Antibody Fv variants against B0R6T4

This site on the target, the protein with UniProt accession B0R6T4, is largely polar, with acidic and basic side chains spread over loops and helices. Such groups are comfortable in water, so a binder has to repay the cost of covering them.

Target sequence: MARFGVDEAGKGPVLGSMFAAAVAGDPAAVPDGVADSKRLSADRRAELDDRVRASMRVGVAEVPVDRIDDPETDMNTLTVAAQADALGRVVADGMAGYVDAGDVNEQRFGRRVANRVAADVAVTAEHGADDEYDLVAAASIVAKVARDAHVDALAAAFDADIGSGYPSDSTTREFLAAYVREHGELPECARASWQTSRDALGAAEQSALDEF

Starting Fv: VH: EVQLVESGGGLVKPGGSLRLSCAASGKFFSNSWMSWVRQAPGKGLEWVGRIKSLYDKETTDYAAPVQGRFTISRDDSKNTLYLQMNSLKTEDTAVYYCTTEQNSEGYYFNFWGQGTLVTVSS VL: DVQMTQSPSSLSASVGDRVTITCRASQGISSALAWYQQRPGKAPNLLIFDASSLESGVPSRFSGSGSGTDFTLTISTLQPEDFATYYCQQANSFPLTFGQGTKVEIK

Predicted complex (target, then binder):
Amino acid sequence: MARFGVDEAGKGPVLGSMFAAAVAGDPAAVPDGVADSKRLSADRRAELDDRVRASMRVGVAEVPVDRIDDPETDMNTLTVAAQADALGRVVADGMAGYVDAGDVNEQRFGRRVANRVAADVAVTAEHGADDEYDLVAAASIVAKVARDAHVDALAAAFDADIGSGYPSDSTTREFLAAYVREHGELPECARASWQTSRDALGAAEQSALDEF
Amino acid sequence: EVQLVESGGGLVKPGGSLRLSCAASGKFFSNSWMSWVRQAPGKGLEWVGRIKSLYDKETTDYAAPVQGRFTISRDDSKNTLYLQMNSLKTEDTAVYYCTTEQNSEGYYFNFWGQGTLVTVSS
Amino acid sequence: DVQMTQSPSSLSASVGDRVTITCRASQGISSALAWYQQRPGKAPNLLIFDASSLESGVPSRFSGSGSGTDFTLTISTLQPEDFATYYCQQANSFPLTFGQGTKVEIK
């Protein structure tokens, strides 16, 4: 019996897009090892992603920086839309599955996702669903690998080491500081509405003042 | 399982300060917008203020009676919401609830703590 | 600010009665309305959101209706545990505001 799992990756980074992924198929076909996704190396995740894509239907949706920075929406609404978009690429009428709840009220989150999918699907949303359901864990891996590939593409485009794109990554903060110092503005891949981006702009302004 | 537990209430003199905490359980806190709602003894409910999630810049909004005196903050590493109350007045006497709210498609208070009593009296 | 006016301020009813509480907004709020139940000495509980959507775990005897400015909470068959104060709340604009409450007393 075909079912689905949905998750997202990249809500917290200062650089780049967020991704949602949906995985649909027979739960028995989910590769071994997806449940340990939080402890996997990038290479191991890429291997599992390949296996998931070989045995299951996969949908991916990207939420770019300009949507994340839009003051007229919020991250949990964007997460609903991204999960629904990814899910809509792989489901058919009558399918049922689990999504990782991206908001406080699980039932309402699930209803919001289902309402945005054209197919008639039964969505059950749960906090921590990636810890409980192999299809959601598989979706988590696919979303993380899509984000990793996105970060690699950004690094290539800037011809620079940009780190993971997370505020806690010193390489990421050093990239932002250097780019702002050289160009006087944030790189296009930076989420301008994030505090890390504002701090980089503020530090560059202070350094310019000190040179006078 | 969403659980919210307030602490830090007590008796304080007018002009004093008090800091309330709200400990959250479950995997929802980093995604949630959080609010404080108060209820004076024998009276109705009054929204005090809110703080958005980290992903929505942790921006805050306050009700007019507390603007400039109260500060809402959060520490996602501890799953804890704070209310710093300064320049307290007798009219601030109330049970203070921490509560969650949904995002922009509905600002409803889904889950509530048990409340903590703040008494401002000479 | 959007002011919310509940009617009545209190009522007495018997077990099994149909109870109706109204809430009026000072300006249109579409369907952005919630109803809460607060039992004595307890925190409020969400009953209804989006004017008519029943929160999980809430008994089906509770229902909500209305849009725009006029809203109604109905308890179809009052039970002893429904002794409480009921509040409406608009969710359309900040500041978020509550009605003054309706106390339901069981005879």

All complex structures here are computed, and every outcome is judged from those modelled interfaces rather than measured. Residues are numbered sequentially along each chain, not by an antibody scheme. Each round modifies the parent sequence, meaning the best design so far, and is compared with it.

Round 1. On this prediction, heavy-chain K57→N leaves binding about the same. The CDR-H2 lysine rests against target S193, whereas asparagine hydrogen-bonds to target R198 and the backbone of Q195. The old and new contacts appear to be of similar worth, and the parent sequence stays.

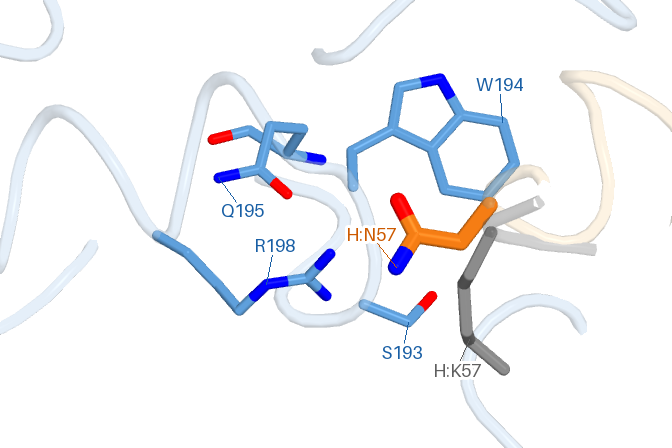
Heavy-chain K57→N, with the old side chain in gray, the new one in orange and target S193, W194, Q195 and R198 in blue. These views use one predicted model apiece and draw its polar contacts as dashes; the discussion ignores those that don't recur across predictions.

Round 2. Heavy-chain Y55→W produces far looser predicted binding than the parent sequence. The CDR-H2 tyrosine lies against target K11, G12 and M75, and with tryptophan the complex cannot be modelled reliably. The larger ring may not fit a surface that suits tyrosine. The replacement is dropped.

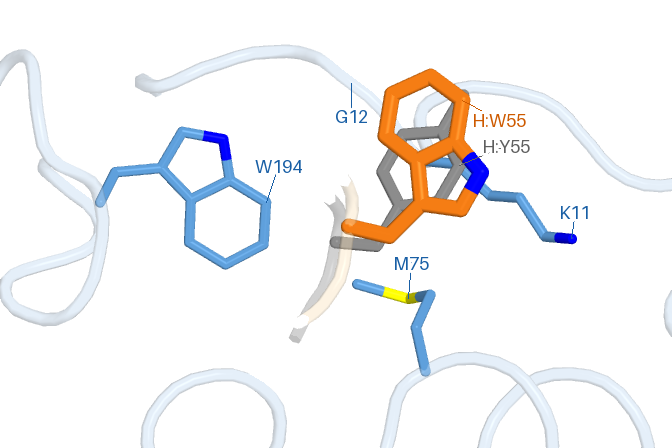
Heavy-chain Y55→W with target K11, G12, M75 and W194.

Round 3. The heavy-chain Y108→A variant falls far short of the parent sequence in computed binding. This CDR-H3 tyrosine leans on target R108, and the alanine variant has no dependable placement. That contact alone may not explain so large a loss, since the ring could also support the shape of its own loop. Tyrosine stays.

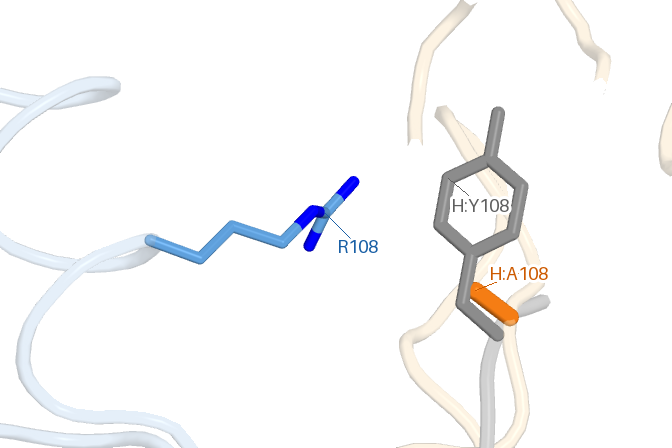
Heavy-chain Y108→A with target R108.

Round 4. Carrying heavy-chain N31→G, the binder is expected to attach much less firmly. The CDR-H1 asparagine hydrogen-bonds to target K11, makes a backbone hydrogen bond with target N76 and sits against target G102. With glycine the binding geometry is uncertain, plausibly because a polar side chain is gone and the loop is more flexible. Asparagine is retained.

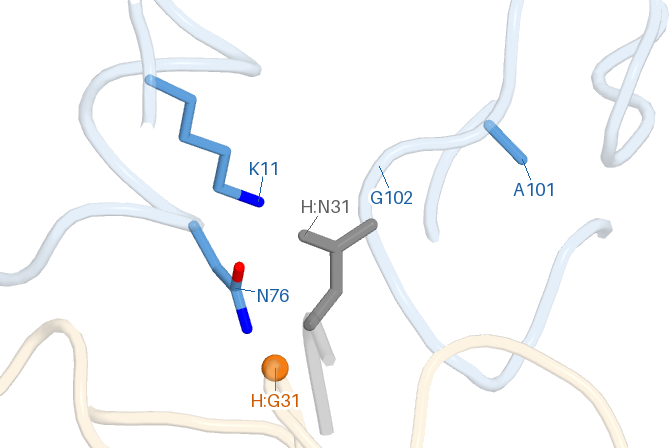
Heavy-chain N31→G with target K11, N76, A101 and G102.

Round 5. When heavy-chain Q102→N is applied, modelled binding weakens. In CDR-H3, glutamine touches both target D103 and R108, while asparagine reaches only the latter. Packing also disappears between heavy-chain E105 and target R112, and between light-chain F49 and target R108. The same amide on a shorter side chain seems to lack the necessary reach, and glutamine stays.

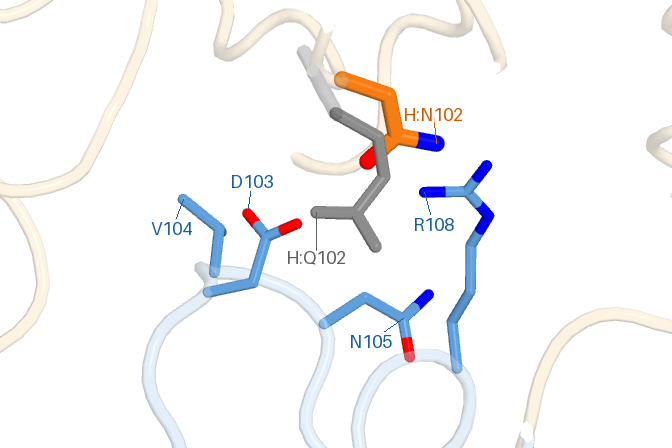
Heavy-chain Q102→N with target D103, V104, N105 and R108.

Round 6. Heavy-chain K57→R is predicted to make binding stronger. Arginine rests against target S193 just as lysine does, so the contacts do not explain the gain, although a guanidinium group generally offers a broader face and more hydrogen-bond donors. The replacement enters the parent sequence.

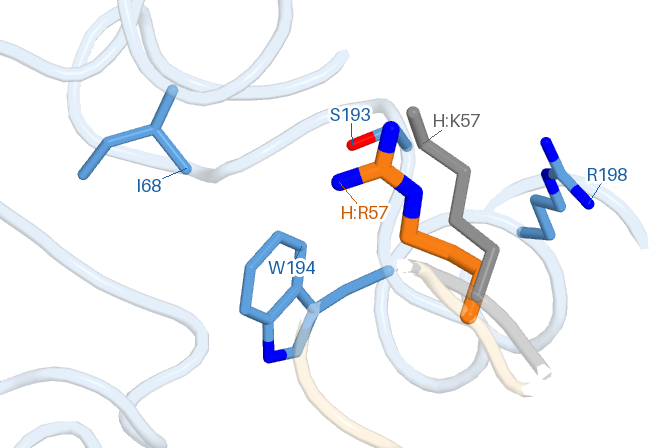
Heavy-chain K57→R with target I68, S193, W194 and R198.

Round 7. Compared with the parent sequence, heavy-chain S32→G gives tighter computed binding. Either residue at this CDR-H1 position only grazes target V104. Elsewhere, light-chain E55 gains a salt bridge with target R108, and heavy-chain Y108 stops leaning on that arginine. The benefit is probably indirect, perhaps through glycine letting the loops settle differently. Glycine is carried forward.

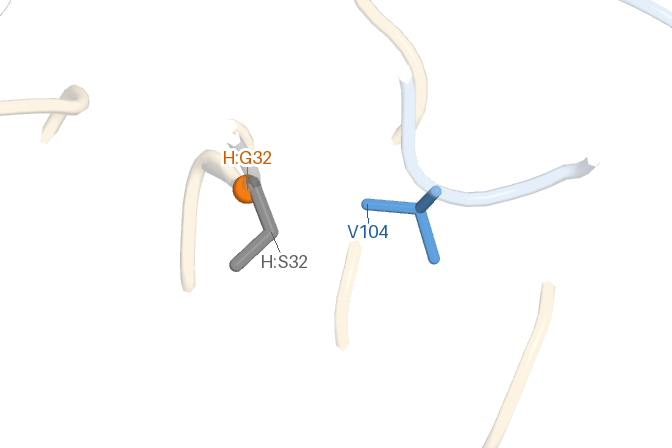
Heavy-chain S32→G with target V104.

Round 8. The heavy-chain S104→K variant greatly underperforms the parent sequence in predicted binding. The CDR-H3 serine at this stage hydrogen-bonds to target T77, while the lysine variant finds no trustworthy position on the target. A long, positive side chain is probably unwelcome so near target R108 and R112. It is not kept.

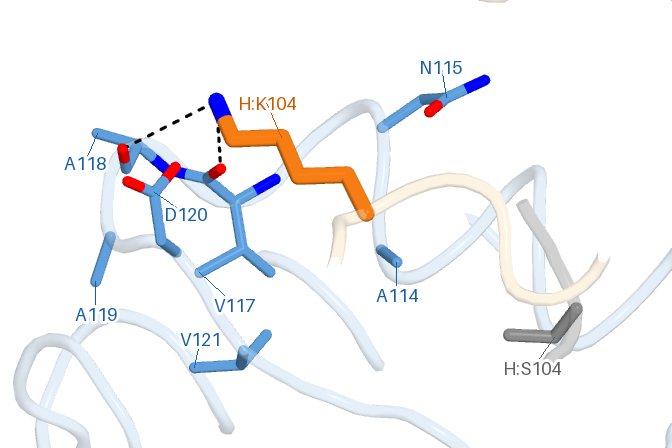
Heavy-chain S104→K, with the old binder laid onto the new pose and target A114, N115 and V117 to V121 drawn.

Round 9. With heavy-chain S104→A, the binder is predicted to hold about as firmly as before. Alanine still touches target T77 but cannot make serine's hydrogen bond. New hydrogen bonds join heavy-chain N103 to target N76 and heavy-chain N110 to target R108, while that between heavy-chain R57 and target S193 is lost. The hydroxyl seems dispensable, and the parent sequence is unchanged.

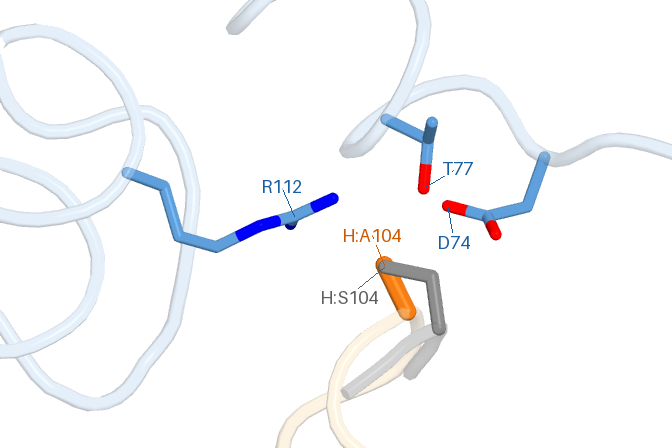
Heavy-chain S104→A with target D74, T77 and R112.

Round 10. When heavy-chain Y55→D is applied, binding is expected to weaken sharply. Aspartate removes the ring that covers target K11, G12 and M75, and no reliable complex emerges. Together with the tryptophan result, this suggests that tyrosine's particular size and shape matter more than offering a charge to target K11. Tyrosine remains.

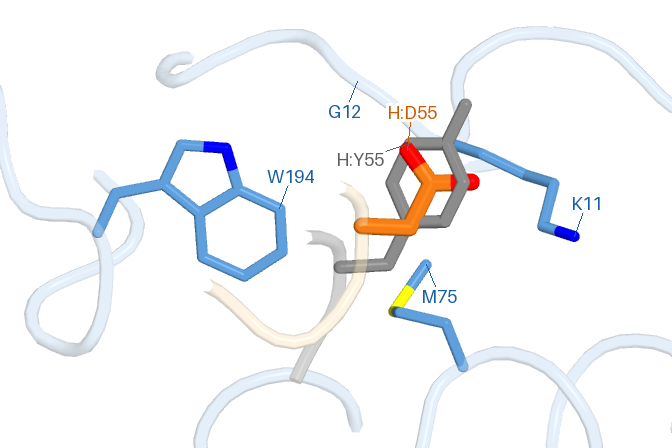
Heavy-chain Y55→D with target K11, G12, M75 and W194.

Round 11. On this prediction, heavy-chain S104→D makes binding stronger. The hydrogen bond to target T77 gives way to packing and salt bridges with target R108 and R112. Heavy-chain N103 gains a backbone hydrogen bond with target R112, though heavy-chain E105 loses its salt bridge there. Since lysine fares far worse and alanine changes little, charge complementarity is the likely reason. Aspartate joins the parent sequence.

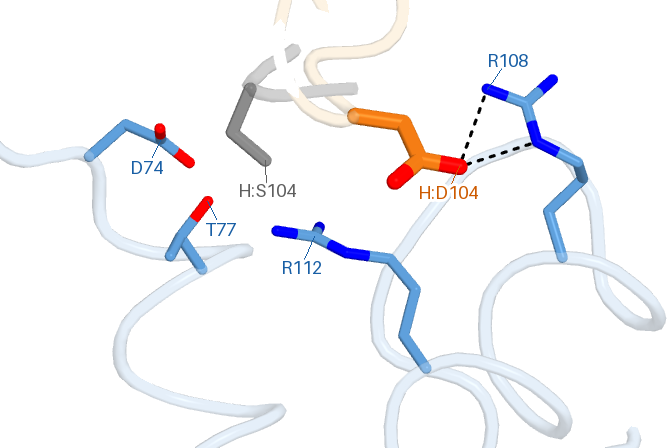
Heavy-chain S104→D with target D74, T77, R108 and R112.

Round 12. Heavy-chain N110→E + light-chain F49→E produces modelled binding roughly equivalent to that of the parent sequence. In CDR-H3, a hydrogen bond to target R108 becomes a salt bridge, and the glutamate also hydrogen-bonds to target N105. In the light-chain framework, ring packing against target R108 becomes a salt bridge too. Meanwhile, heavy-chain Q102 loses its hydrogen bonds to target D103 and the backbone of N105. Gains and losses may cancel, and neither replacement is kept.

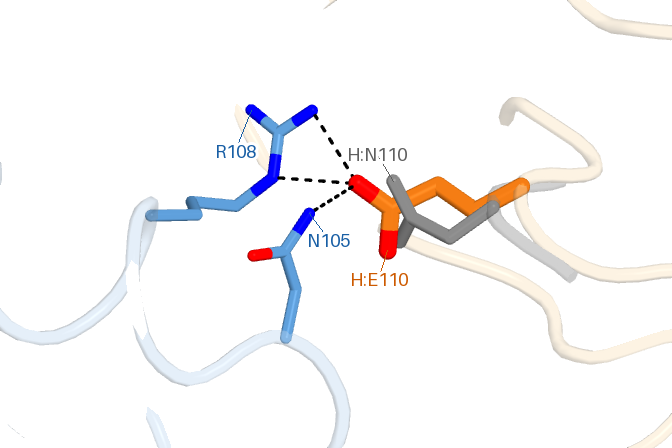
Heavy-chain N110→E with target N105 and R108.

Round 13. The heavy-chain Y55→D + D56→M variant trails the parent sequence by a wide margin in predicted binding. Besides the tyrosine, it removes a CDR-H2 aspartate that hydrogen-bonds to the backbone of target M75 and lies against target D74 despite their like charges. The resulting complex is too uncertain to interpret. Heavy-chain Y55→D is already very costly alone, so methionine's effect is unknown. Both are dropped.

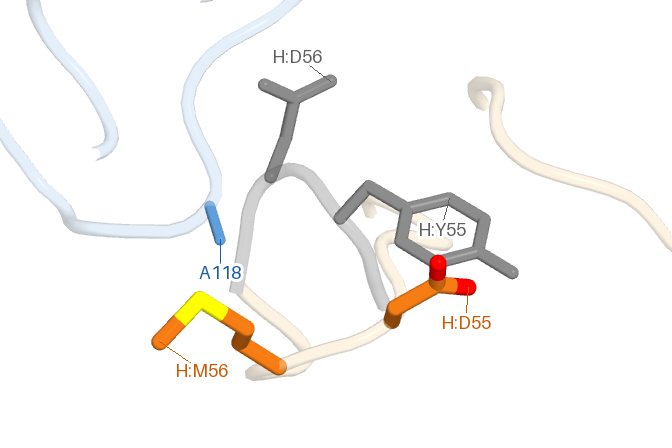
Heavy-chain Y55→D + D56→M, with the old binder laid onto the new pose and target A118 drawn.

Round 14. Carrying heavy-chain D56→Y + N110→W, the binder is expected to attach far less firmly. In the parent sequence these positions hydrogen-bond to the backbone of target M75 and to target R108, respectively, whereas the variant has no convincing bound arrangement. Bulky rings may crowd these polar contacts, outweighing any relief of repulsion from target D74. Neither replacement can be blamed individually, and neither is kept.

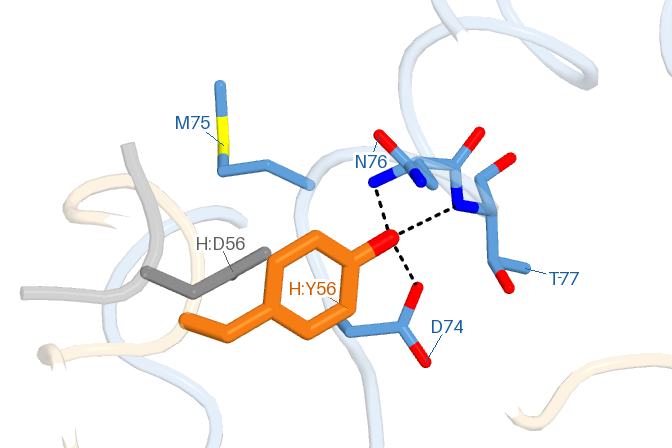
Heavy-chain D56→Y with target D74, M75, N76 and T77.

Round 15. When heavy-chain N110→D + light-chain F49→Y is applied, computed binding strengthens. Aspartate turns the hydrogen bond with target R108 into a salt bridge and adds a hydrogen bond to target N105. Tyrosine lies against target R108 as phenylalanine does, and heavy-chain Q102 gives up some contact with target D103 and N105. An acid plus a ring may suit this arginine better than the paired glutamates of round 12, but neither replacement is tested alone. Both are kept.

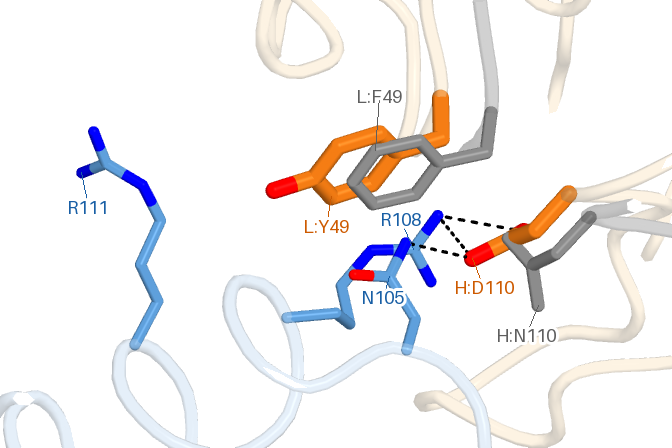
Heavy-chain N110→D + light-chain F49→Y with target N105, R108 and R111.

The best design overall comes from round 15 and carries heavy-chain S32→G + K57→R + S104→D + N110→D, along with light-chain F49→Y. Its interface is modelled with confidence, and its predicted binding is far better than that of the starting Fv.

Final Fv: VH: EVQLVESGGGLVKPGGSLRLSCAASGKFFSNGWMSWVRQAPGKGLEWVGRIKSLYDRETTDYAAPVQGRFTISRDDSKNTLYLQMNSLKTEDTAVYYCTTEQNDEGYYFDFWGQGTLVTVSS VL: DVQMTQSPSSLSASVGDRVTITCRASQGISSALAWYQQRPGKAPNLLIYDASSLESGVPSRFSGSGSGTDFTLTISTLQPEDFATYYCQQANSFPLTFGQGTKVEIK

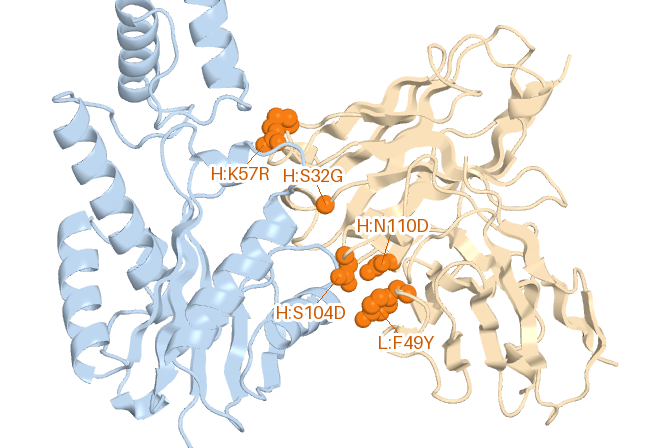
The whole final complex, with the target in pale blue, the binder in pale orange and side chains that differ from the start as orange spheres.

Against this target, the predictions favor acidic side chains facing target R108 and R112. Heavy-chain D104 pairs with both, while heavy-chain D110 and light-chain E55 each link target R108 and N105, with light-chain Y49 supplying a ring beside them. They also favor tyrosine at heavy-chain 55 against target K11, G12 and M75, asparagine at heavy-chain 31, the reach of glutamine at heavy-chain 102, arginine at heavy-chain 57 and glycine at heavy-chain 32. Heavy-chain F28 and F111 give target V104 nonpolar cover, though neither is varied. The changes they disfavor are all in the heavy chain: lysine at 104, tryptophan or aspartate at 55, trimming the side chains at 31, 102 or 108, and placing large aromatics at 56 and 110 together.